Edits to a nanobody designed against a DUF493 domain-containing protein

Target, a DUF493 domain-containing protein from unclassified Lentisphaerota: MDSELMQFPVQWHGRLLMHAEAADVEAAVKRIYIVLGLVDGATITPGRKSSSARYVTWQVSAVVPDLATLRQLFTMLESLPGLKMLI

Starting nanobody, numbered sequentially along the chain: QVQLVESGGGLVQAGGSLRLSCAVSGRTSSVYNVGWFRQAPGKEREFVAGINWRTGKTYVADSAKGRFTISRDNAKNSVYLQMDSLKPEDTALYYCAAAALRYDPERKTIRLDEYWGQGTQVTVSS

This is the structural model for those sequences.
Amino acid sequence: MDSELMQFPVQWHGRLLMHAEAADVEAAVKRIYIVLGLVDGATITPGRKSSSARYVTWQVSAVVPDLATLRQLFTMLESLPGLKMLI
Amino acid sequence: QVQLVESGGGLVQAGGSLRLSCAVSGRTSSVYNVGWFRQAPGKEREFVAGINWRTGKTYVADSAKGRFTISRDNAKNSVYLQMDSLKPEDTALYYCAAAALRYDPERKTIRLDEYWGQGTQVTVSS
């Protein structure tokens, strides 16, 4: 929908709101990057935790070549165990 | 730009139910996710439930599983939080929030921007 004016490739920036006990988040996201061919220019950085927080926000970024890949990336990220929301 | 307005908060006895509403307006076609968060005095804001705007896939926090249900009414551009089996510890200011896609053509970047409502108070008495 919002892609009507987009010119690819695009740099996507987002955040994953993950359950604090989610295991292997970095590795799981990197596997998604590999599957989609996004390894070059793709990052995941752990977010801050507080002692009372049940959730951790991970920062993610990727250079995405087309709309179909962007949609597939979002779908795969939303299927991660422990994910609560893409923000 | 996206605007969010919460309603439906109030005072209810433990074991009771409330339905919160979030009316979404503005550039609603850019909205990707809508979620409910809550904040009790002296505590950090915490995730309660979320829904993917396009697919309807839902997410519910562990503390709310089996008790709270999030849904969307496409015709009304609204998101609802049905809260059942309420407990005193559910007392908080409840916020609706949206993540919306924003494309910057100069930088060729896309982000999810956050938009927040003003909040609606839920108070659960024992």
């Amino acid at each position: 929908m919002d892609s009507e004016l987009m010119q690819f490739p695009v740099q996507w920036h987002g955040r994953l709101l993950m359950h604090a006990e989610a295991a292997d988040v970095e590795a799981a996201v990197k596997r998604i990057y590999i599957v989609l061919g996004l390894v070059d220019g793709a990052t995941i950085t752990p977010g801050r935790k507080s002692s009372s927080a049940r959730y951790v926000t991970w920062q993610v970024s990727a250079v995405v070549p087309d709309l179909a890949t962007l949609r597939q990336l979002f779908t795969m990220l939303e299927s991660l165990p422990g994910l609560k929301m893409l923000i | 730009q996206v605007q969010l307005v919460e309603s439906g908060g109030g005072l209810v006895q433990a074991g009771g139910s409330l339905r919160l509403s979030c009316a979404v307006s503005g550039r609603t076609s850019s909205v990707y996710n809508v979620g409910w968060f809550r904040q009790a005095p002296g505590k950090e804001r915490e995730f309660v439930a979320g829904i993917n705007w396009r697919t309807g896939k839902t997410y519910v926090a562990d503390s709310a599983k089996g008790r709270f249900t999030i849904s969307r009414d496409n015709a009304k551009n609204s998101v609802y939080l049905q809260m059942d089996s309420l407990k005193p510890e559910d007392t908080a200011l409840y916020y609706c929030a949206a993540a919306a896609l924003r494309y910057d053509p100069e930088r060729k970047t896309i982000r999810l921007d956050e938009y927040w409502g003003q909040g609606t108070q839920v108070t659960v008495s024992s």

All structures and binding effects described here are computed predictions, and none has been measured.

Trial 1. The edit T109N, in CDR3, reduces predicted binding. Threonine lies against target Q11, and so does the asparagine that replaces it. The edit exchanges a β-branched side chain for an amide, but the contacts do not explain the loss. The starting sequence remains the working design.

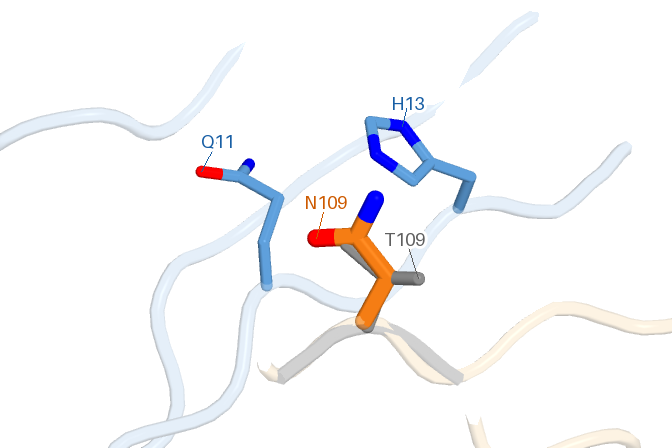
T109N beside target Q11 and H13, with the old side chain in gray, the new one in orange and target residues in blue. Here and below, any dashes link polar atoms that lie close in one sampled model; the text goes by what most predictions agree on, which may be fewer bonds.

Trial 2. With Y32H in CDR1, predicted binding is essentially unchanged. Tyrosine rests against target F74, E78 and L86 and hydrogen-bonds to E78. Histidine keeps all of this except the L86 contact. Elsewhere, binder N33 gains a hydrogen bond to E78 and binder F47 loses touch with target M85. A smaller polar ring appears sufficient here, but the edit is not adopted.

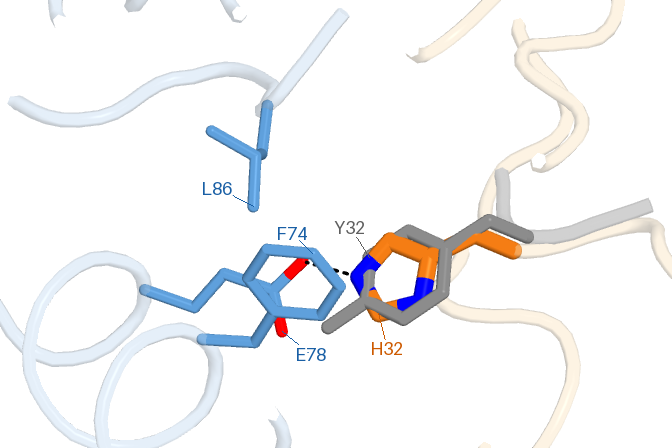
Y32H with target F74, E78 and L86.

Trial 3. The CDR2 edit R54Y is predicted to be tolerated, with no clear gain. The binder's arginine has no steady partner, whereas tyrosine reaches M1 at the target's N-terminus; binder F47 again loses target M85. Chain ends are often mobile, which may limit the value of the new contact. The working design keeps R54.

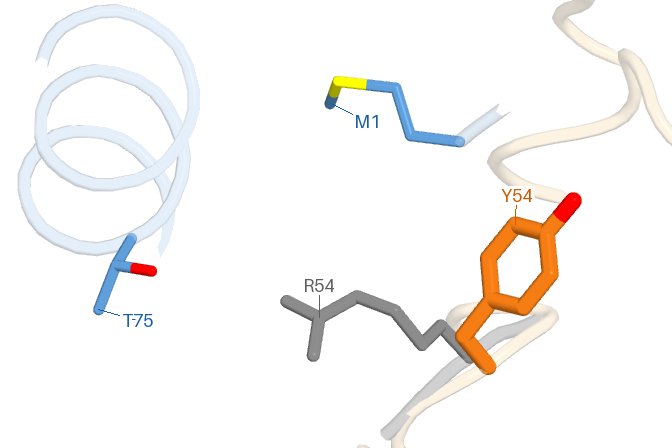
Binder edit R54Y with target M1 and T75.

Trial 4. N33S, in CDR1, comes out about level in the prediction. Asparagine touches target M85 and hydrogen-bonds to the backbone of L86, and serine does both. Binder Y59 also gains a hydrogen bond to target E78. Either small polar side chain seems able to serve this strand of the target, and N33 stays.

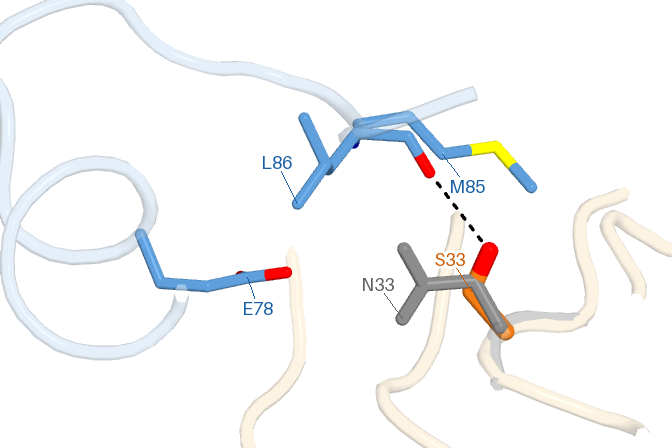
N33S with target E78, M85 and L86.

Trial 5. The design carrying Y103F in CDR3 is predicted to bind more weakly. Tyrosine contacts target M6 and hydrogen-bonds to the backbone of Q7. Phenylalanine lacks the hydroxyl and loses that bond, although its ring meets L5 and V10 as well as M6. The polar anchor is probably worth more than the added nonpolar contact, and the working design retains Y103.

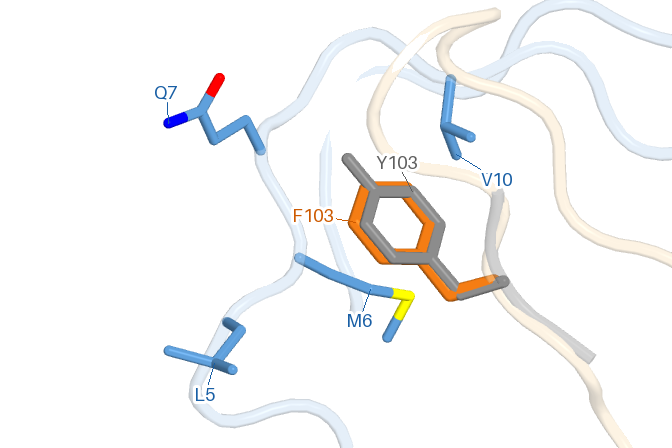
Y103F among target L5, M6, Q7 and V10.

Trial 6. S29N, in CDR1, leaves predicted binding about where it was. Serine only grazes target D2, and asparagine brushes M1 and D2 just as lightly. Neither forms a firm interaction, as suits a position at the rim of the interface. The edit is not carried forward.

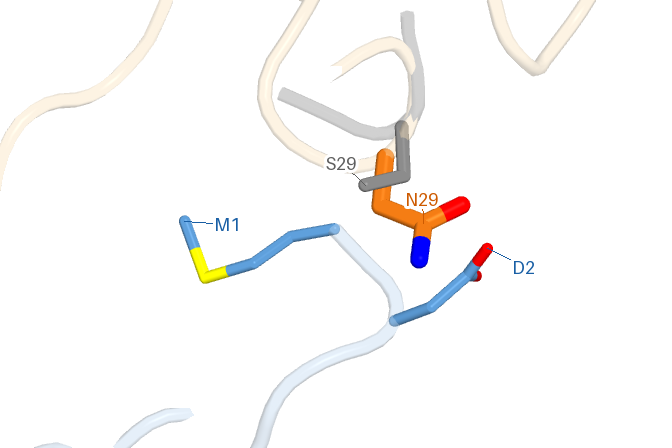
S29N near target M1 and D2.

Trial 7. The neighboring edit S30N is also neutral in the prediction. Both side chains make only glancing contact with target D2. Binder R27 gains a salt bridge to D2, while binder F37 loses contact with target L17. These shifts may offset each other or simply matter little. The working design is unaltered.

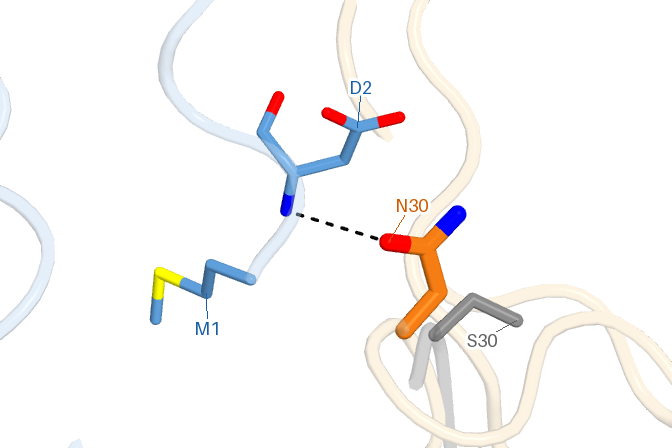
S30N near target M1 and D2.

Trial 8. With R111S in CDR3, the binder is about as likely to bind, by the model. Arginine lies along target H13, which the much shorter serine scarcely reaches. Neither that side-chain contact nor the positive charge therefore seems to contribute much. R111 is retained.

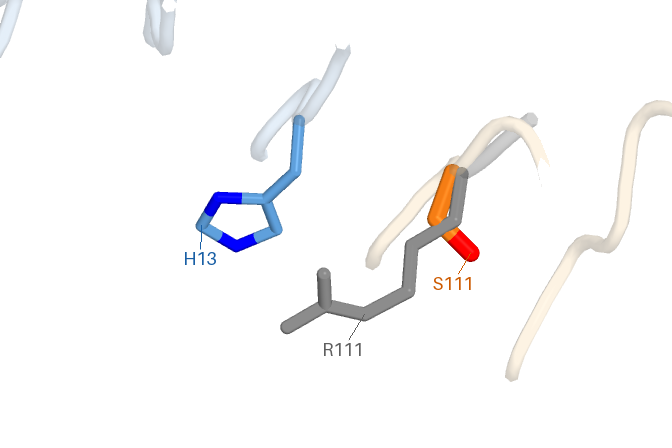
R111S beside target H13.

Trial 9. N33L, in CDR1, is predicted to be highly damaging. Leucine touches target M85 and L86 but cannot make asparagine's hydrogen bond to the L86 backbone. Binder Y32, F47 and Y59 also lose contact with target E78, Y55 and L83, respectively, though Y103 gains V10. Since serine kept the bond and was tolerated, the likely cause is a bulkier nonpolar group that leaves the target backbone without its partner and unsettles nearby packing. The edit is discarded.

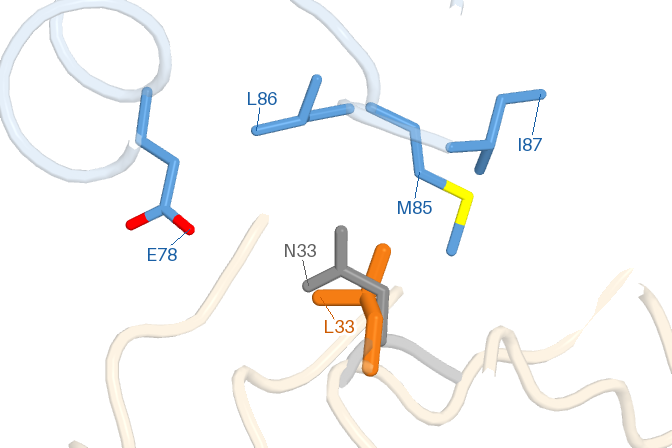
N33L with target E78, M85, L86 and I87.

Trial 10. E114R, a charge reversal in CDR3, improves predicted binding. Glutamate lies against target R15 and forms a salt bridge with it. Arginine still touches R15 but puts like charges close together, which would ordinarily be unfavorable. The contacts do not account for the gain, though they suggest that the salt bridge is dispensable. R114 enters the working design.

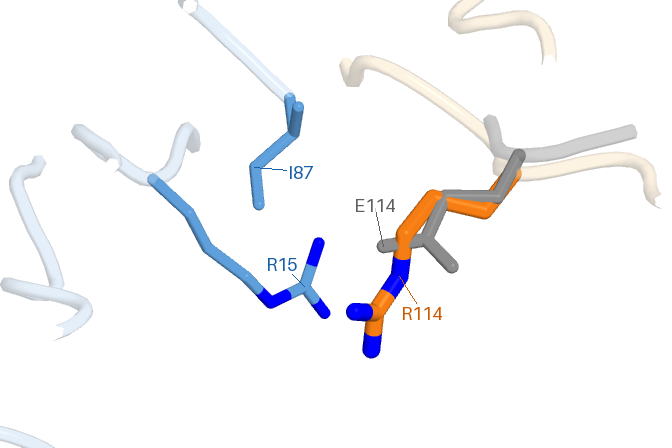
E114R with target R15 and I87.

Trial 11. Adding L112F in CDR3 gives a design predicted to bind more tightly. Leucine contacts target L86 and I87; phenylalanine keeps these and extends to W12 and F74. The larger ring plausibly fills this hydrophobic patch more completely, bringing it against the target's own aromatic residues. In the framework, binder E46 gains a salt bridge to target R54, and binder R38 comes near the same positive charge. Binder T109 loosens its contact with target Q11. The working design now carries F112 and R114.

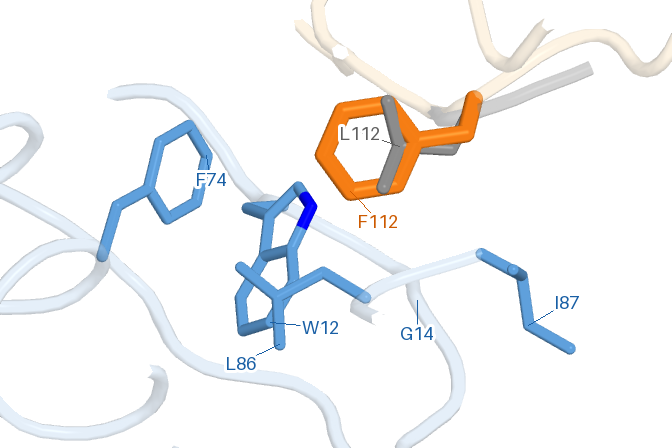
L112F with target W12, G14, F74, L86 and I87.

Trial 12. The combination of Y32F in CDR1 with L101Y and F112L in CDR3 comes out far behind in the prediction. F32 keeps tyrosine's packing but loses the hydrogen bond to target E78. Y101 meets target M1 and F74, as leucine does. L112 gives up W12 and F74, and the backbone of binder V60 loses a hydrogen bond to target K84. Undoing the edit from trial 11 probably contributes, and the missing E78 bond may add to it, but the shares cannot be separated. None of the edits is kept.

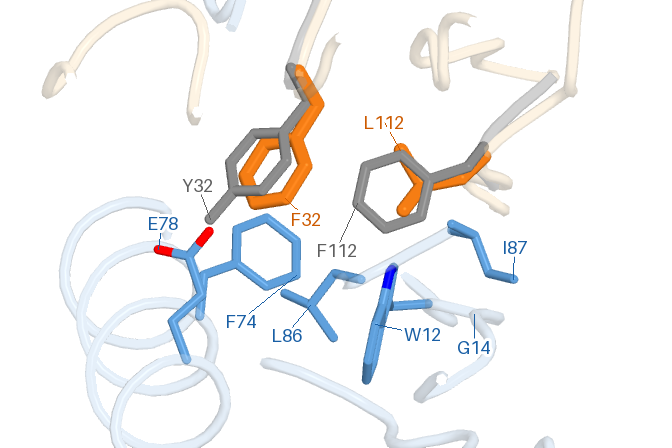
F112L and Y32F with target W12, G14, F74, E78, L86 and I87.

Trial 13. Predicted binding is effectively unchanged by I110V in CDR3. Isoleucine contacts target M6, V10, W12 and L70, while its backbone hydrogen-bonds to the backbones of Q11 and H13. Valine, shorter but also β-branched, loses only L70. The strand-like pairing and the remaining hydrophobic contacts appear to be enough. The working design stays as it is.

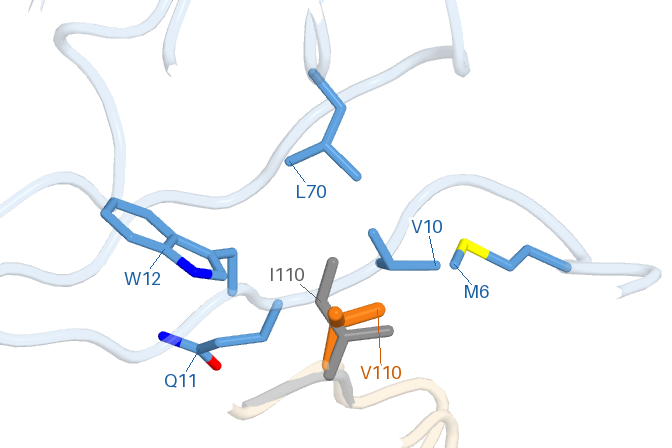
I110V with target M6, V10, Q11, W12 and L70.

Trial 14. Together, Y32L in CDR1, K57S in CDR2 and T109S in CDR3 greatly reduce predicted binding. L32 retains target L86 but loses F74 and E78, including the hydrogen bond. S57 lacks lysine's bond to the E78 backbone and finds no steady partner. S109 settles against target Q11, which threonine now only skims, and binder L101 loses target F74. A weaker hold on the helix bearing F74 and E78 is a plausible cause, although no single edit can be blamed. The set is rejected.

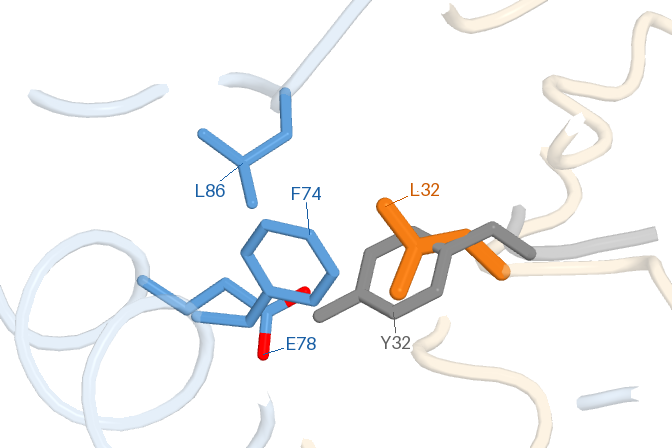
Y32L with target F74, E78 and L86.

Trial 15. F112I makes the design much less likely to bind, by the model. Phenylalanine spans target W12, F74, L86 and I87, whereas isoleucine reaches only I87. A new salt bridge between binder D62 and target K84 and renewed contact between binder T109 and target Q11 do not compensate. Hydrophobicity alone seems insufficient: isoleucine branches close to the backbone and misses even L86, which leucine reached. F112 remains.

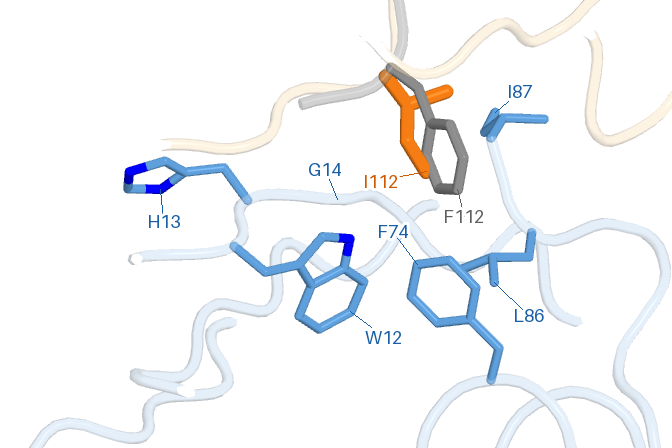
F112I with target W12, H13, G14, F74, L86 and I87.

Trial 16. R54N in CDR2, combined with L101I and I110V in CDR3, is predicted to be advantageous. N54 lightly brushes target M1, where the binder's arginine had no stable contact. I101 keeps M1 but gives up F74, and V110 again loses L70 while preserving its backbone pairing. Binder R38 no longer sits close to the like charge of target R54, but that also happened in trial 13 without benefit. The contacts offer no clear explanation. I110V alone was neutral, so the gain may come from the other edits or from the combination. All three join the working design.

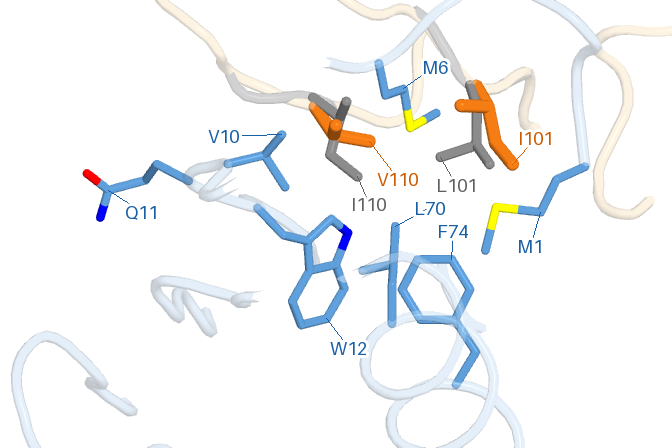
I110V and L101I with target M1, M6, V10, Q11, W12, L70 and F74.

Trial 17. S29A, in CDR1, makes no appreciable difference to predicted binding. Alanine, like serine, makes only faint contact with target M1 and D2. Together with trial 6, this suggests that the serine hydroxyl does little for the interface. The edit is not adopted.

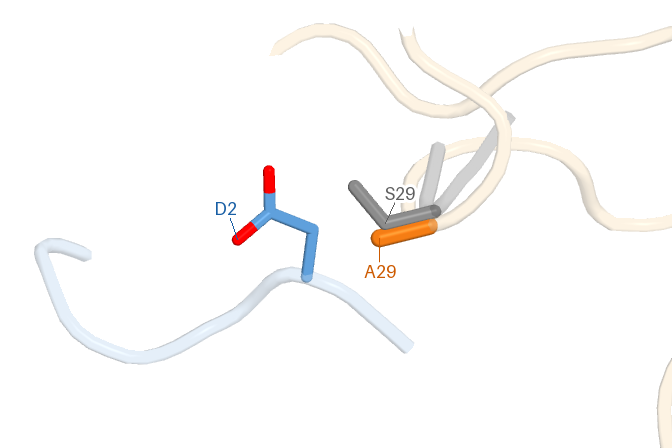
S29A near target D2.

Trial 18. The set of S29R in CDR1, Y59N in CDR2 and F112M in CDR3 is predicted to be tolerated, without improvement. R29 merely skims target D2. N59 loses tyrosine's contact with target L83 and its bond to the E78 backbone, but still touches K84 and bonds to that residue's backbone instead. M112 keeps target F74, L86 and I87 while losing W12, and binder A99 gains I87. Flexible methionine may cover enough of the patch to stand in for phenylalanine, although the accompanying edits could mask a cost. The working design is left unchanged.

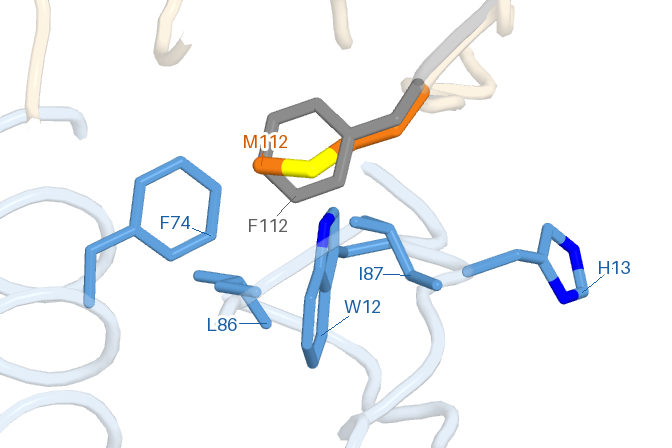
F112M with target W12, H13, F74, L86 and I87.

Trial 19. With Y32F and G35M in CDR1 and N52H in CDR2, the binder is predicted to bind far more weakly. Both F32 and H52 lose the hydrogen bonds their predecessors made to target E78. M35 adds bulk against target M85 and I87, where glycine made little contact. Binder Y59 gains M85 and T109 gains Q11, but framework F37 loses L17 and M85. A poorly partnered E78 and crowding by methionine are both plausible causes, and this trial cannot distinguish them. The edits are dropped.

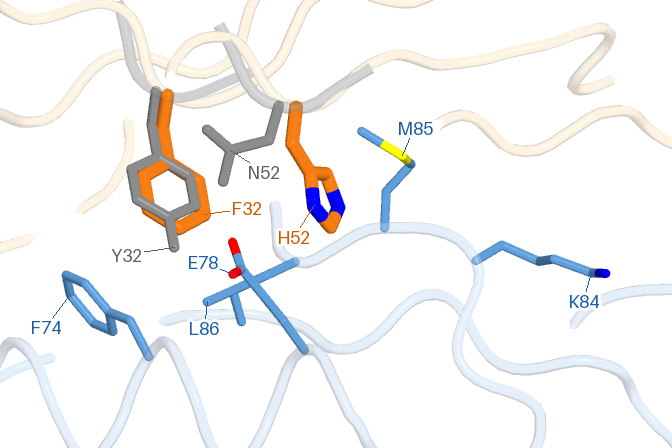
Y32F and N52H with target F74, E78, K84, M85 and L86.

The best design overall is the working design from trial 16, carrying R54N, L101I, I110V, L112F and E114R. It comes out far ahead of the start in the prediction, and its interface is modelled with confidence.

Final nanobody: QVQLVESGGGLVQAGGSLRLSCAVSGRTSSVYNVGWFRQAPGKEREFVAGINWNTGKTYVADSAKGRFTISRDNAKNSVYLQMDSLKPEDTALYYCAAAAIRYDPERKTVRFDRYWGQGTQVTVSS

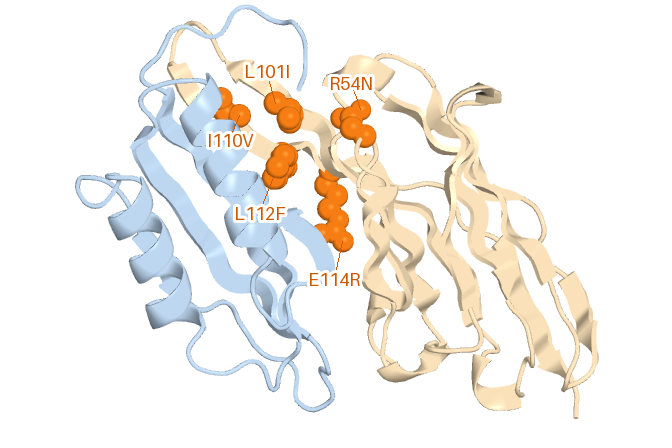
The final complex, with the target in pale blue, the binder in pale orange and side chains that differ from the start as orange spheres.

Against this target, the predictions favor a large hydrophobic side chain at binder position 112, covering target W12, F74, L86 and I87. Phenylalanine does better than leucine and much better than isoleucine, while methionine is tolerated in the one combination tried. Position 110 accepts valine or isoleucine, with the CDR3 backbone paired to target Q11 and H13. Framework F37 and F47 cover target L17 and M85, although neither was varied.

The predictions also favor well-placed polar groups around this core: a small hydrogen-bonding residue at binder position 33 for the target L86 backbone, tyrosine at 103 for the Q7 backbone, and tyrosine or histidine at 32 for E78, which binder N52 also engages. Every design that loses the bond from position 32 falls far behind, though always with other edits present. Arginine is preferred to glutamate at 114, and threonine to asparagine at 109, for reasons the contacts do not reveal. Binder positions 29, 30 and 111 tolerate the substitutions tried. The changes to avoid, by the model, are shortening the reach of residue 112 and trading hydrogen bonds to the target backbone for extra nonpolar contact.